# Substitutions in a minibinder against the PH domain of Drosophila RAC kinase

Target, the PH domain of Drosophila melanogaster RAC serine/threonine-protein kinase: QVVKEGWLMKRGEHIKNWRQRYFVLHSDGRLMGYRSKPADSASTPSDFLLNNFTVRGCQIMTVDRPKPFTFIIRGLQWTTVIERTFAVESELERQQWTEAIRNVSS

Starting design, a 74-residue minibinder: DRLREIREHINRELNYLPNGEPWDATLGITSKELDDLKAEYHRLDPKIRVVQDGKNAVIYDEEGAPAVRITGIQ

A model of the two together, with the target as the first chain:
């Protein structure tokens, strides 16, 4: 079940410029990121899916560097701590996203 | 050093266009500097690719999307 979806700015891990991605948060904790908005929830091609990870058990941090309205999802992937950095356009949007993620992360 | 400066410039850019359009950068770098950059990105993540065509190059990020287009390579 989709809990929240929309465009987020996502920072690259090694090439640390920002890229726009469409993210879909599911009630089971999957956060799926796409190159473009899926035309239909059932039929999005796999080559448009760029990110698929779980937010269960993650920590969420909010900061205003390097951009205003940034939030960071910190989780364990295998044996490595991974931080993923996102930004939105307003404090309200940040609160809505972080609250939605917290609600499914436990 | 010079490699660090190049990467910091790339990392300061805020956006690239959606739908796979890379951000255009005129960095004033030499072919040797590009080769050094290629080696560094490959060491960080082998999925990062640098593809050169003449005086232009495109860097593809770890997700396979074009992230930066470098022009004016000397």
């Amino acid at each position: 079940q989709v809990v929240k979806e929309g465009w987020l700015m996502k920072r690259g891990e090694h090439i640390k410029n920002w890229r726009q991605r469409y993210f879909v948060l599911h009630s089971d904790g999957r956060l799926m990121g796409y190159r473009s908005k899926p035309a239909d929830s059932a039929s999005t091609p796999s080559d448009f899916l760029l990110n698929n990870f779980t937010v269960r058990g993650c920590q969420i941090m909010t900061v205003d560097r390097p951009k205003p309205f940034t939030f960071i999802i910190r989780g364990l992937q295998w044996t490595t701590v991974i931080e993923r950095t996102f930004a939105v356009e307003s404090e309200l949007e940040r609160q809505q996203w972080t609250e939605a993620i917290r609600n499914v992360s436990s | 050093d010079r490699l660090r400066e190049i990467r910091e410039h790339i990392n300061r850019e805020l956006n690239y266009l959606p739908n796979g359009e890379p951000w255009d950068a005129t960095l004033g770098i030499t072919s040797k500097e590009l080769d050094d950059l290629k080696a560094e990105y490959h060491r960080l993540d082998p999925k990062i690719r640098v593809v050169q065509d003449g005086k232009n190059a495109v860097i593809y990020d770890e997700e396979g999307a074009p992230a930066v287009r470098i022009t004016g390579i000397q």

The site centres on the target loop H14, I15, K16 and N17. Beside it lie strand residues M9, R11 and W18 to R21, with R35, P66 and K67 in other loops. This surface mixes positive charges with nonpolar patches.

In the starting design, binder helix 1 meets target H14, K16, W18 and R19, while helix 2 rests against H14 and I15. Binder D61 and E63 form salt bridges to basic target residues.

All structures, and all judgements of whether binding rises, falls or holds, are computed rather than measured. Each trial modifies the reference, meaning the best design so far, initially the starting design.

## 1. N19F and D45I

By the model's reckoning, this variant binds about as well as the reference. In the binder's loops, N19 has no stable partner, whereas F19 lies against target M9 and W18, and I45 meets target H14 more fully than D45 does. The binder shifts, gaining helix 1 contacts but losing others, including the bridge from its D61 to target R21. These changes may cancel, and neither substitution is kept.

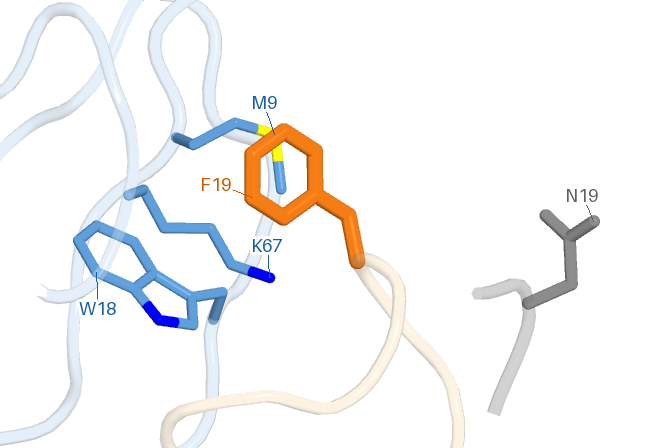
N19F near target M9, W18 and K67, with the old binder laid onto the new pose, the old side chain gray, the new one orange and target residues blue. In every panel, a dashed line is a polar contact in that particular model; the description keeps to bonds found in a majority of the models.

## 2. L14K and A67L

These substitutions reduce predicted affinity. In binder strand 4, A67 touches target I15 and makes a backbone hydrogen bond to N17; L67 keeps only the I15 contact. In helix 1, K14 grazes target W18 much as leucine does. Binder I48 and I59 lose their packing on the target loop. Either the added bulk or a positive charge near a basic surface could be responsible, and the reference stands.

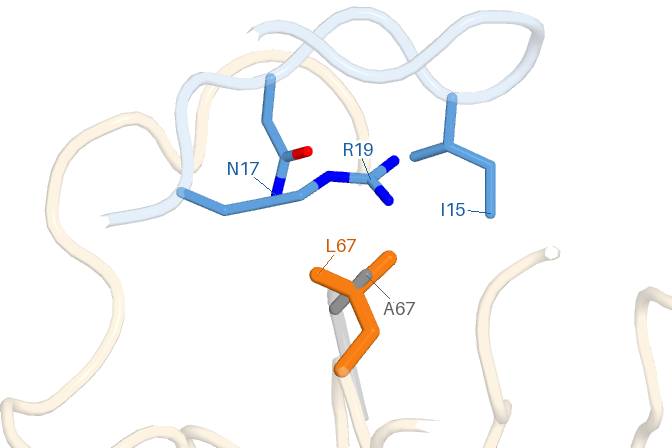
A67L beside target I15, N17 and R19.

## 3. L14Q and D45N

The prediction for this pair is a probable wash. Binder L14 only brushes target W18 and K67, and Q14 finds no lasting partner. Binder residue 45 stays at the fringe of target H14. Neither side chain seems to contribute much in this pose, and the reference is unchanged.

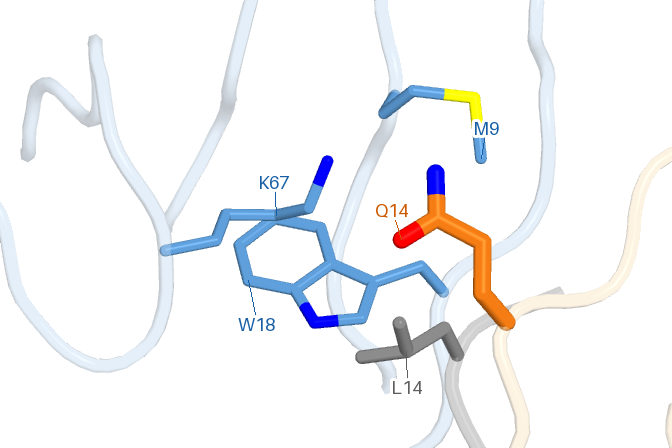
L14Q near target M9, W18 and K67.

## 4. N15E and A67L

In the model, this pair appears to impair binding severely. N15, in binder helix 1, lightly touches target M9 and W18, while binder A67 sits against I15 and N17. The variant cannot be placed reliably, so no new contacts explain the loss. A67L has now appeared in two weaker variants, but never alone. Both substitutions are dropped.

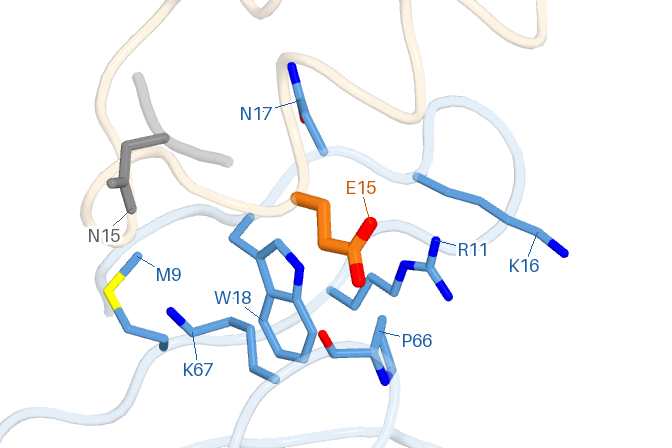
N15E laid onto the earlier pose, near target M9, R11, W18 and P66.

## 5. E63K and P66W

This variant is computed to be a far weaker binder and is discarded. Binder loop residue E63 bridges to target K10 and R21 and also contacts L50 and N51, while binder P66 skims target R35. No dependable pose emerges. Lysine plausibly turns attraction into repulsion, although replacing a rigid proline with bulky tryptophan could also disturb the loop.

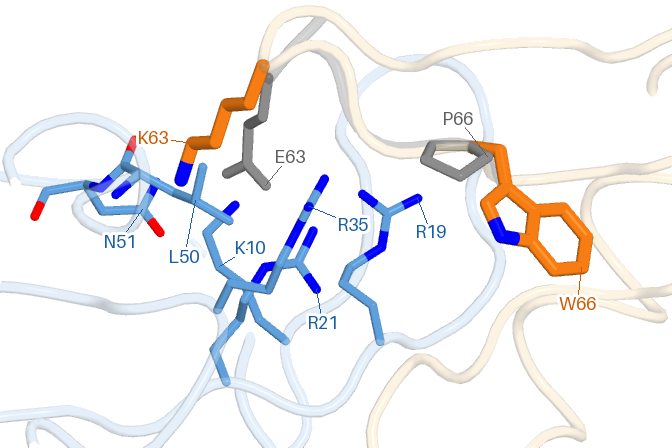
E63K and P66W laid onto the earlier pose, near target K10, R21, R35, L50 and N51.

## 6. N15D and Y41L

These substitutions are roughly neutral for predicted affinity. Binder D15 exchanges glancing contacts for a salt bridge to target R11 and packing against P66. In helix 2, L41 retains the tyrosine's contact with target I15. The pose moves, however, and binder D61 parts from target R21, one of several losses that may offset the new bridge. The reference stays.

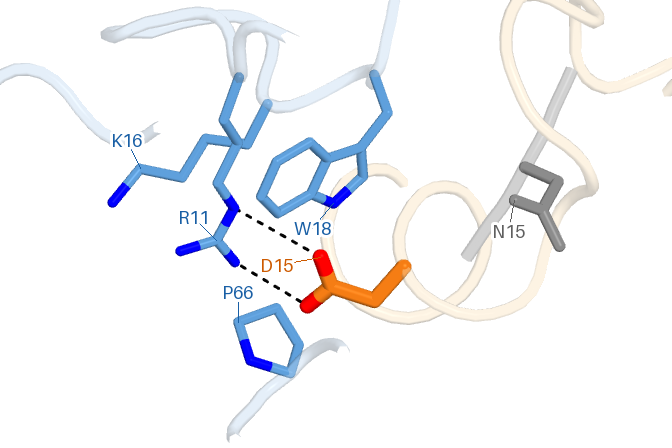
N15D with target R11, K16, W18 and P66, the old binder laid onto the new pose.

## 7. N19A and L44Q

The model rates this pair a probable improvement. Unlike asparagine, binder A19 nestles against target M9 and W18, while Q44 in helix 2 preserves the leucine's contact with target H14. The binder shifts, so that its L14 meets target K16 and N17 and its N15 gains a backbone hydrogen bond to W18, at the cost of some contacts with H14 and I15. A small nonpolar residue at 19 may permit this seating, though its effect is not isolated. The variant becomes the reference.

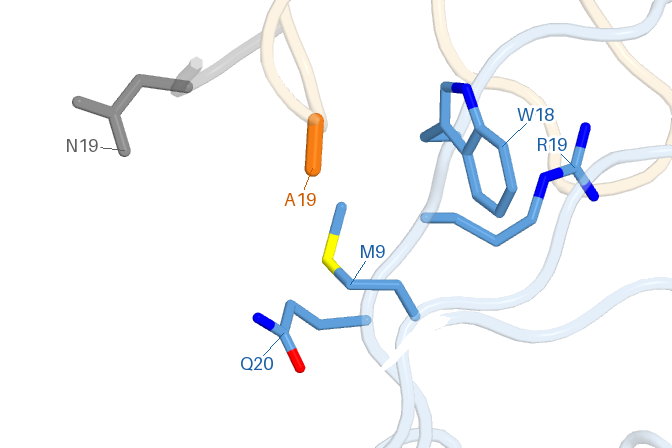
N19A with target M9, W18, R19 and Q20, the old binder laid onto the new pose.

## 8. I48N and E63R

These loop substitutions appear to weaken modelled binding greatly. In the reference, binder I48 rests on target I15, and binder E63 pairs with target R19 and R21. The variant has no trustworthy pose. As in trial 5, a positive residue at 63 probably meets repulsion, but losing the nonpolar contact at 48 may also matter. Neither is kept.

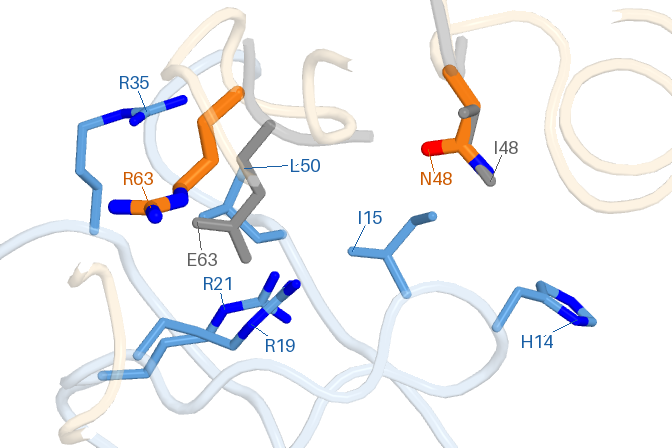
E63R and I48N laid onto the earlier pose, near target H14, I15, R19 and R21.

## 9. N15Q and V58T

By the model's reckoning, this variant is a stronger binder than the reference. Binder Q15 repeats the asparagine's interactions: a hydrogen bond to target R11, a backbone hydrogen bond to W18 and packing against P66. Position 58, in binder strand 3, has no persistent target contact before or after. Binder D61 adds packing against target R19, but the contacts do not clearly explain the gain. Both substitutions carry forward.

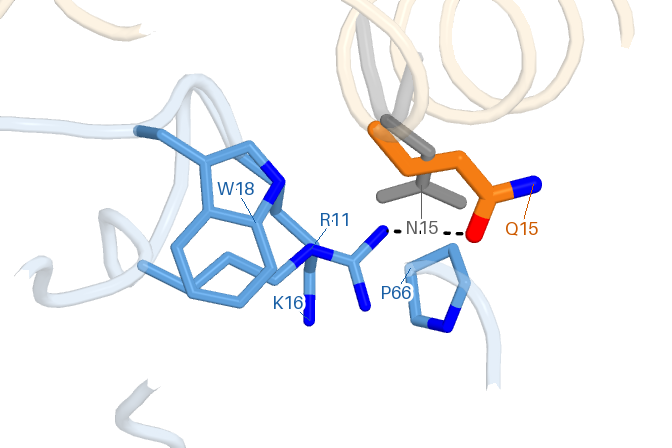
N15Q beside target R11, K16, W18 and P66.

## 10. L14A and Q44L

These substitutions leave predicted affinity about the same. Binder A14 still reaches target N17 but no longer K16, and the restored L44 lies against target H14 as glutamine does. Binder D61 loses packing on target I15 and R19. The interface seems to tolerate these losses, and the reference retains L14 and Q44.

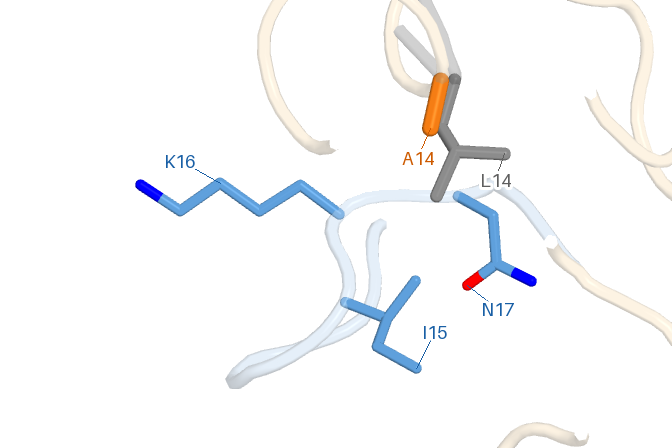
L14A beside target I15, K16 and N17.

## 11. D45Q and I59R

The prediction here is a large impairment. Binder D45 and I59 make only marginal contact with target H14 and I15 respectively, and the variant yields no reliable pose. Position 45 has changed in two neutral variants, so suspicion falls on I59R, which might disrupt the packing of binder strand 3 or bring positive charge too near the target. The reference stands.

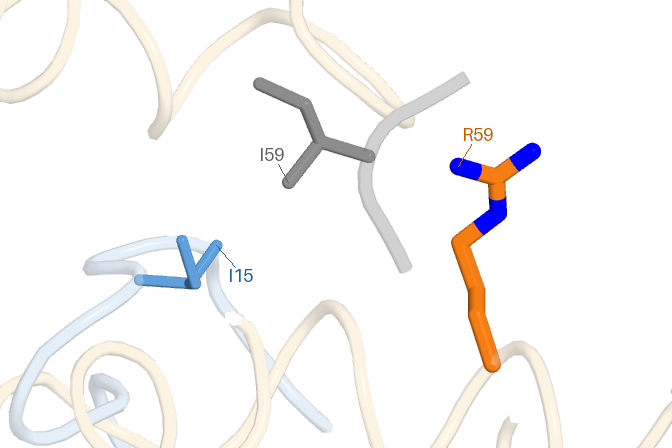
I59R laid onto the earlier pose, near target I15.

## 12. Q44I and E63T

This pair appears to improve computed binding. Binder I44 keeps the contact with target H14, offering its ring a branched nonpolar surface. Binder T63 gives up the salt bridges to target R19 and R21 and only skirts those residues and R35. The contacts alone do not account for the gain, but they suggest that an acid at 63 is dispensable here. The variant becomes the reference.

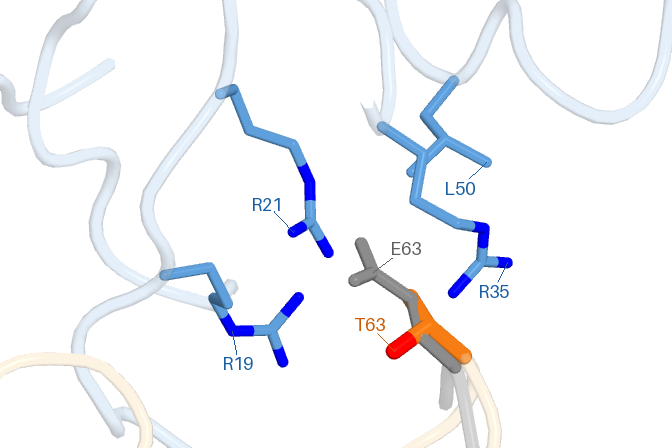
E63T near target R19, R21, R35 and L50.

## 13. Q15E and E62Q

The model judges this variant a much weaker binder. In the reference, binder Q15 engages target R11, W18 and P66, and binder loop residue E62 bridges to target R19. No credible pose is found. Neutralising E62 removes a charge pair, while glutamate at 15 recurs from the large loss in trial 4. Charge at 15 is an incomplete explanation, since aspartate is tolerated in trial 6. Neither substitution is kept.

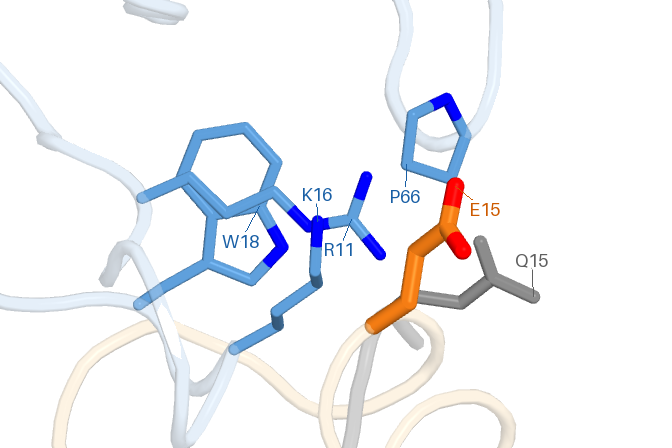
Q15E laid onto the earlier pose, near target R11, K16, W18 and P66.

## 14. A19D and A67E

These substitutions sharply reduce predicted affinity. Binder A19 touches target M9, W18 and R19; D19 keeps only M9 and adds a salt bridge to K67. Binder E67 presses on target I15 and N17, which alanine only grazes, and bridges to R19. Meanwhile, binder D61 loses target I15 and N17, and E62 loses R19. The new acids may displace better interactions than they supply, and the reference is retained.

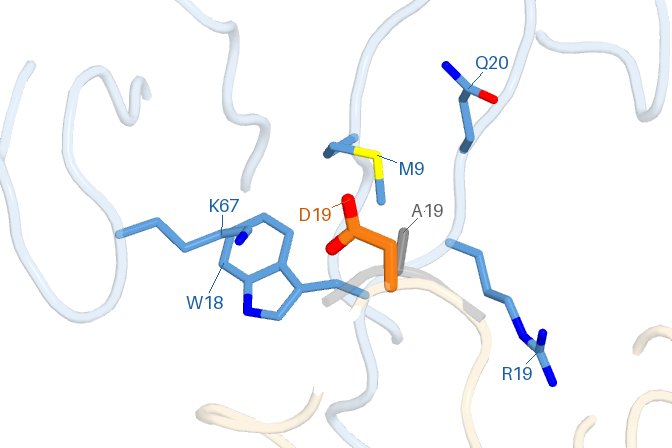
A19D among target M9, W18, R19, Q20 and K67.

## 15. I44S and A67Y

The computed outcome is a probable impairment, and a large one. Binder S44 still contacts target H14 and adds a hydrogen bond, though it offers less nonpolar surface. Binder Y67 packs more fully than alanine on target I15 and N17, while binder D61 loses its I15 contact and R19 bridge. Crowding by the tyrosine is plausible, in line with the other enlargements at 67. Both are dropped.

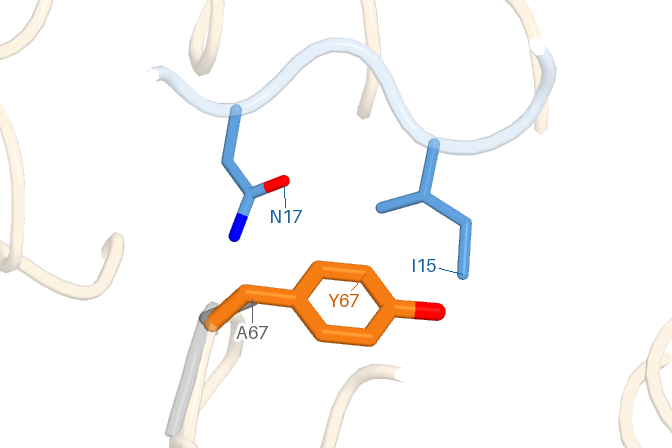
A67Y beside target I15 and N17.

## 16. A19K and I59F

This pair appears to impair modelled binding. Binder K19 trades the alanine's packing on target M9, W18 and R19 for a faint touch on M9, and binder F59 loses the isoleucine's slight contact with target I15. A long, charged side chain probably suits the M9 and W18 patch poorly, though F59 may contribute. The reference is unchanged.

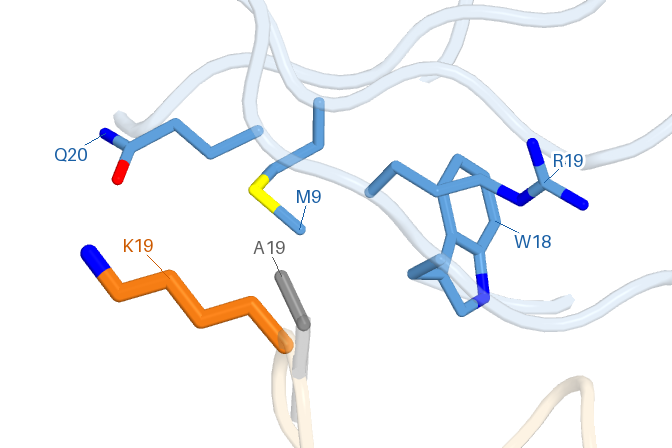
A19K near target M9, W18, R19 and Q20.

## The final design

The best design, from trial 12: DRLREIREHINRELQYLPAGEPWDATLGITSKELDDLKAEYHRIDPKIRVVQDGKNATIYDETGAPAVRITGIQ

It differs from the start by N15Q, N19A, L44I, V58T and E63T. It is predicted to bind far better, and its interface is modelled with confidence.

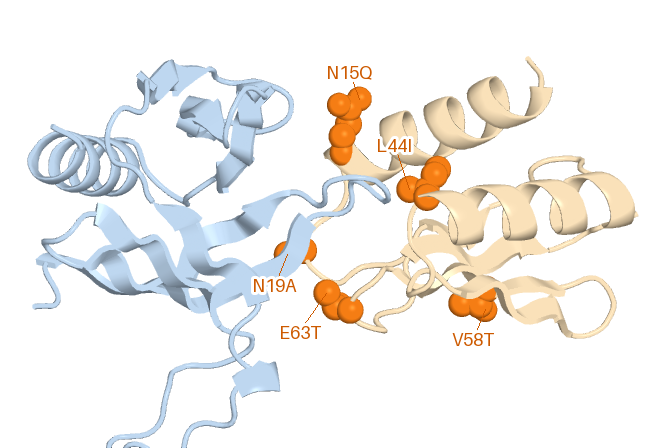
The final complex, with the target pale blue, the binder pale orange and side chains that differ from the start as orange spheres.

## What this target wants from a binder

The predictions favor a binder that holds the target's H14 to N17 loop with both packing and hydrogen bonds. Binder Y41 and I48 supply nonpolar surface to target I15, and I44 does so to H14, although position 44 also accommodates leucine and glutamine. Amides suit helix 1, where binder N11 bonds to the target backbone at H14 and K16, and Q15 bonds to R11. Binder A19 fits against target M9 and W18, beside a backbone hydrogen bond from G20 to W18. Acids at binder 61 and 62 pair with target R19.

Because substitutions come in pairs, individual preferences remain inferences. The predictions disfavor either charge at binder position 19, glutamate at 15, positive residues at 59 or 63, and bulky replacements for alanine at 67. Although the site is basic, they favor close fit and preserving the interactions of binder D61 and E62 over simply adding salt bridges.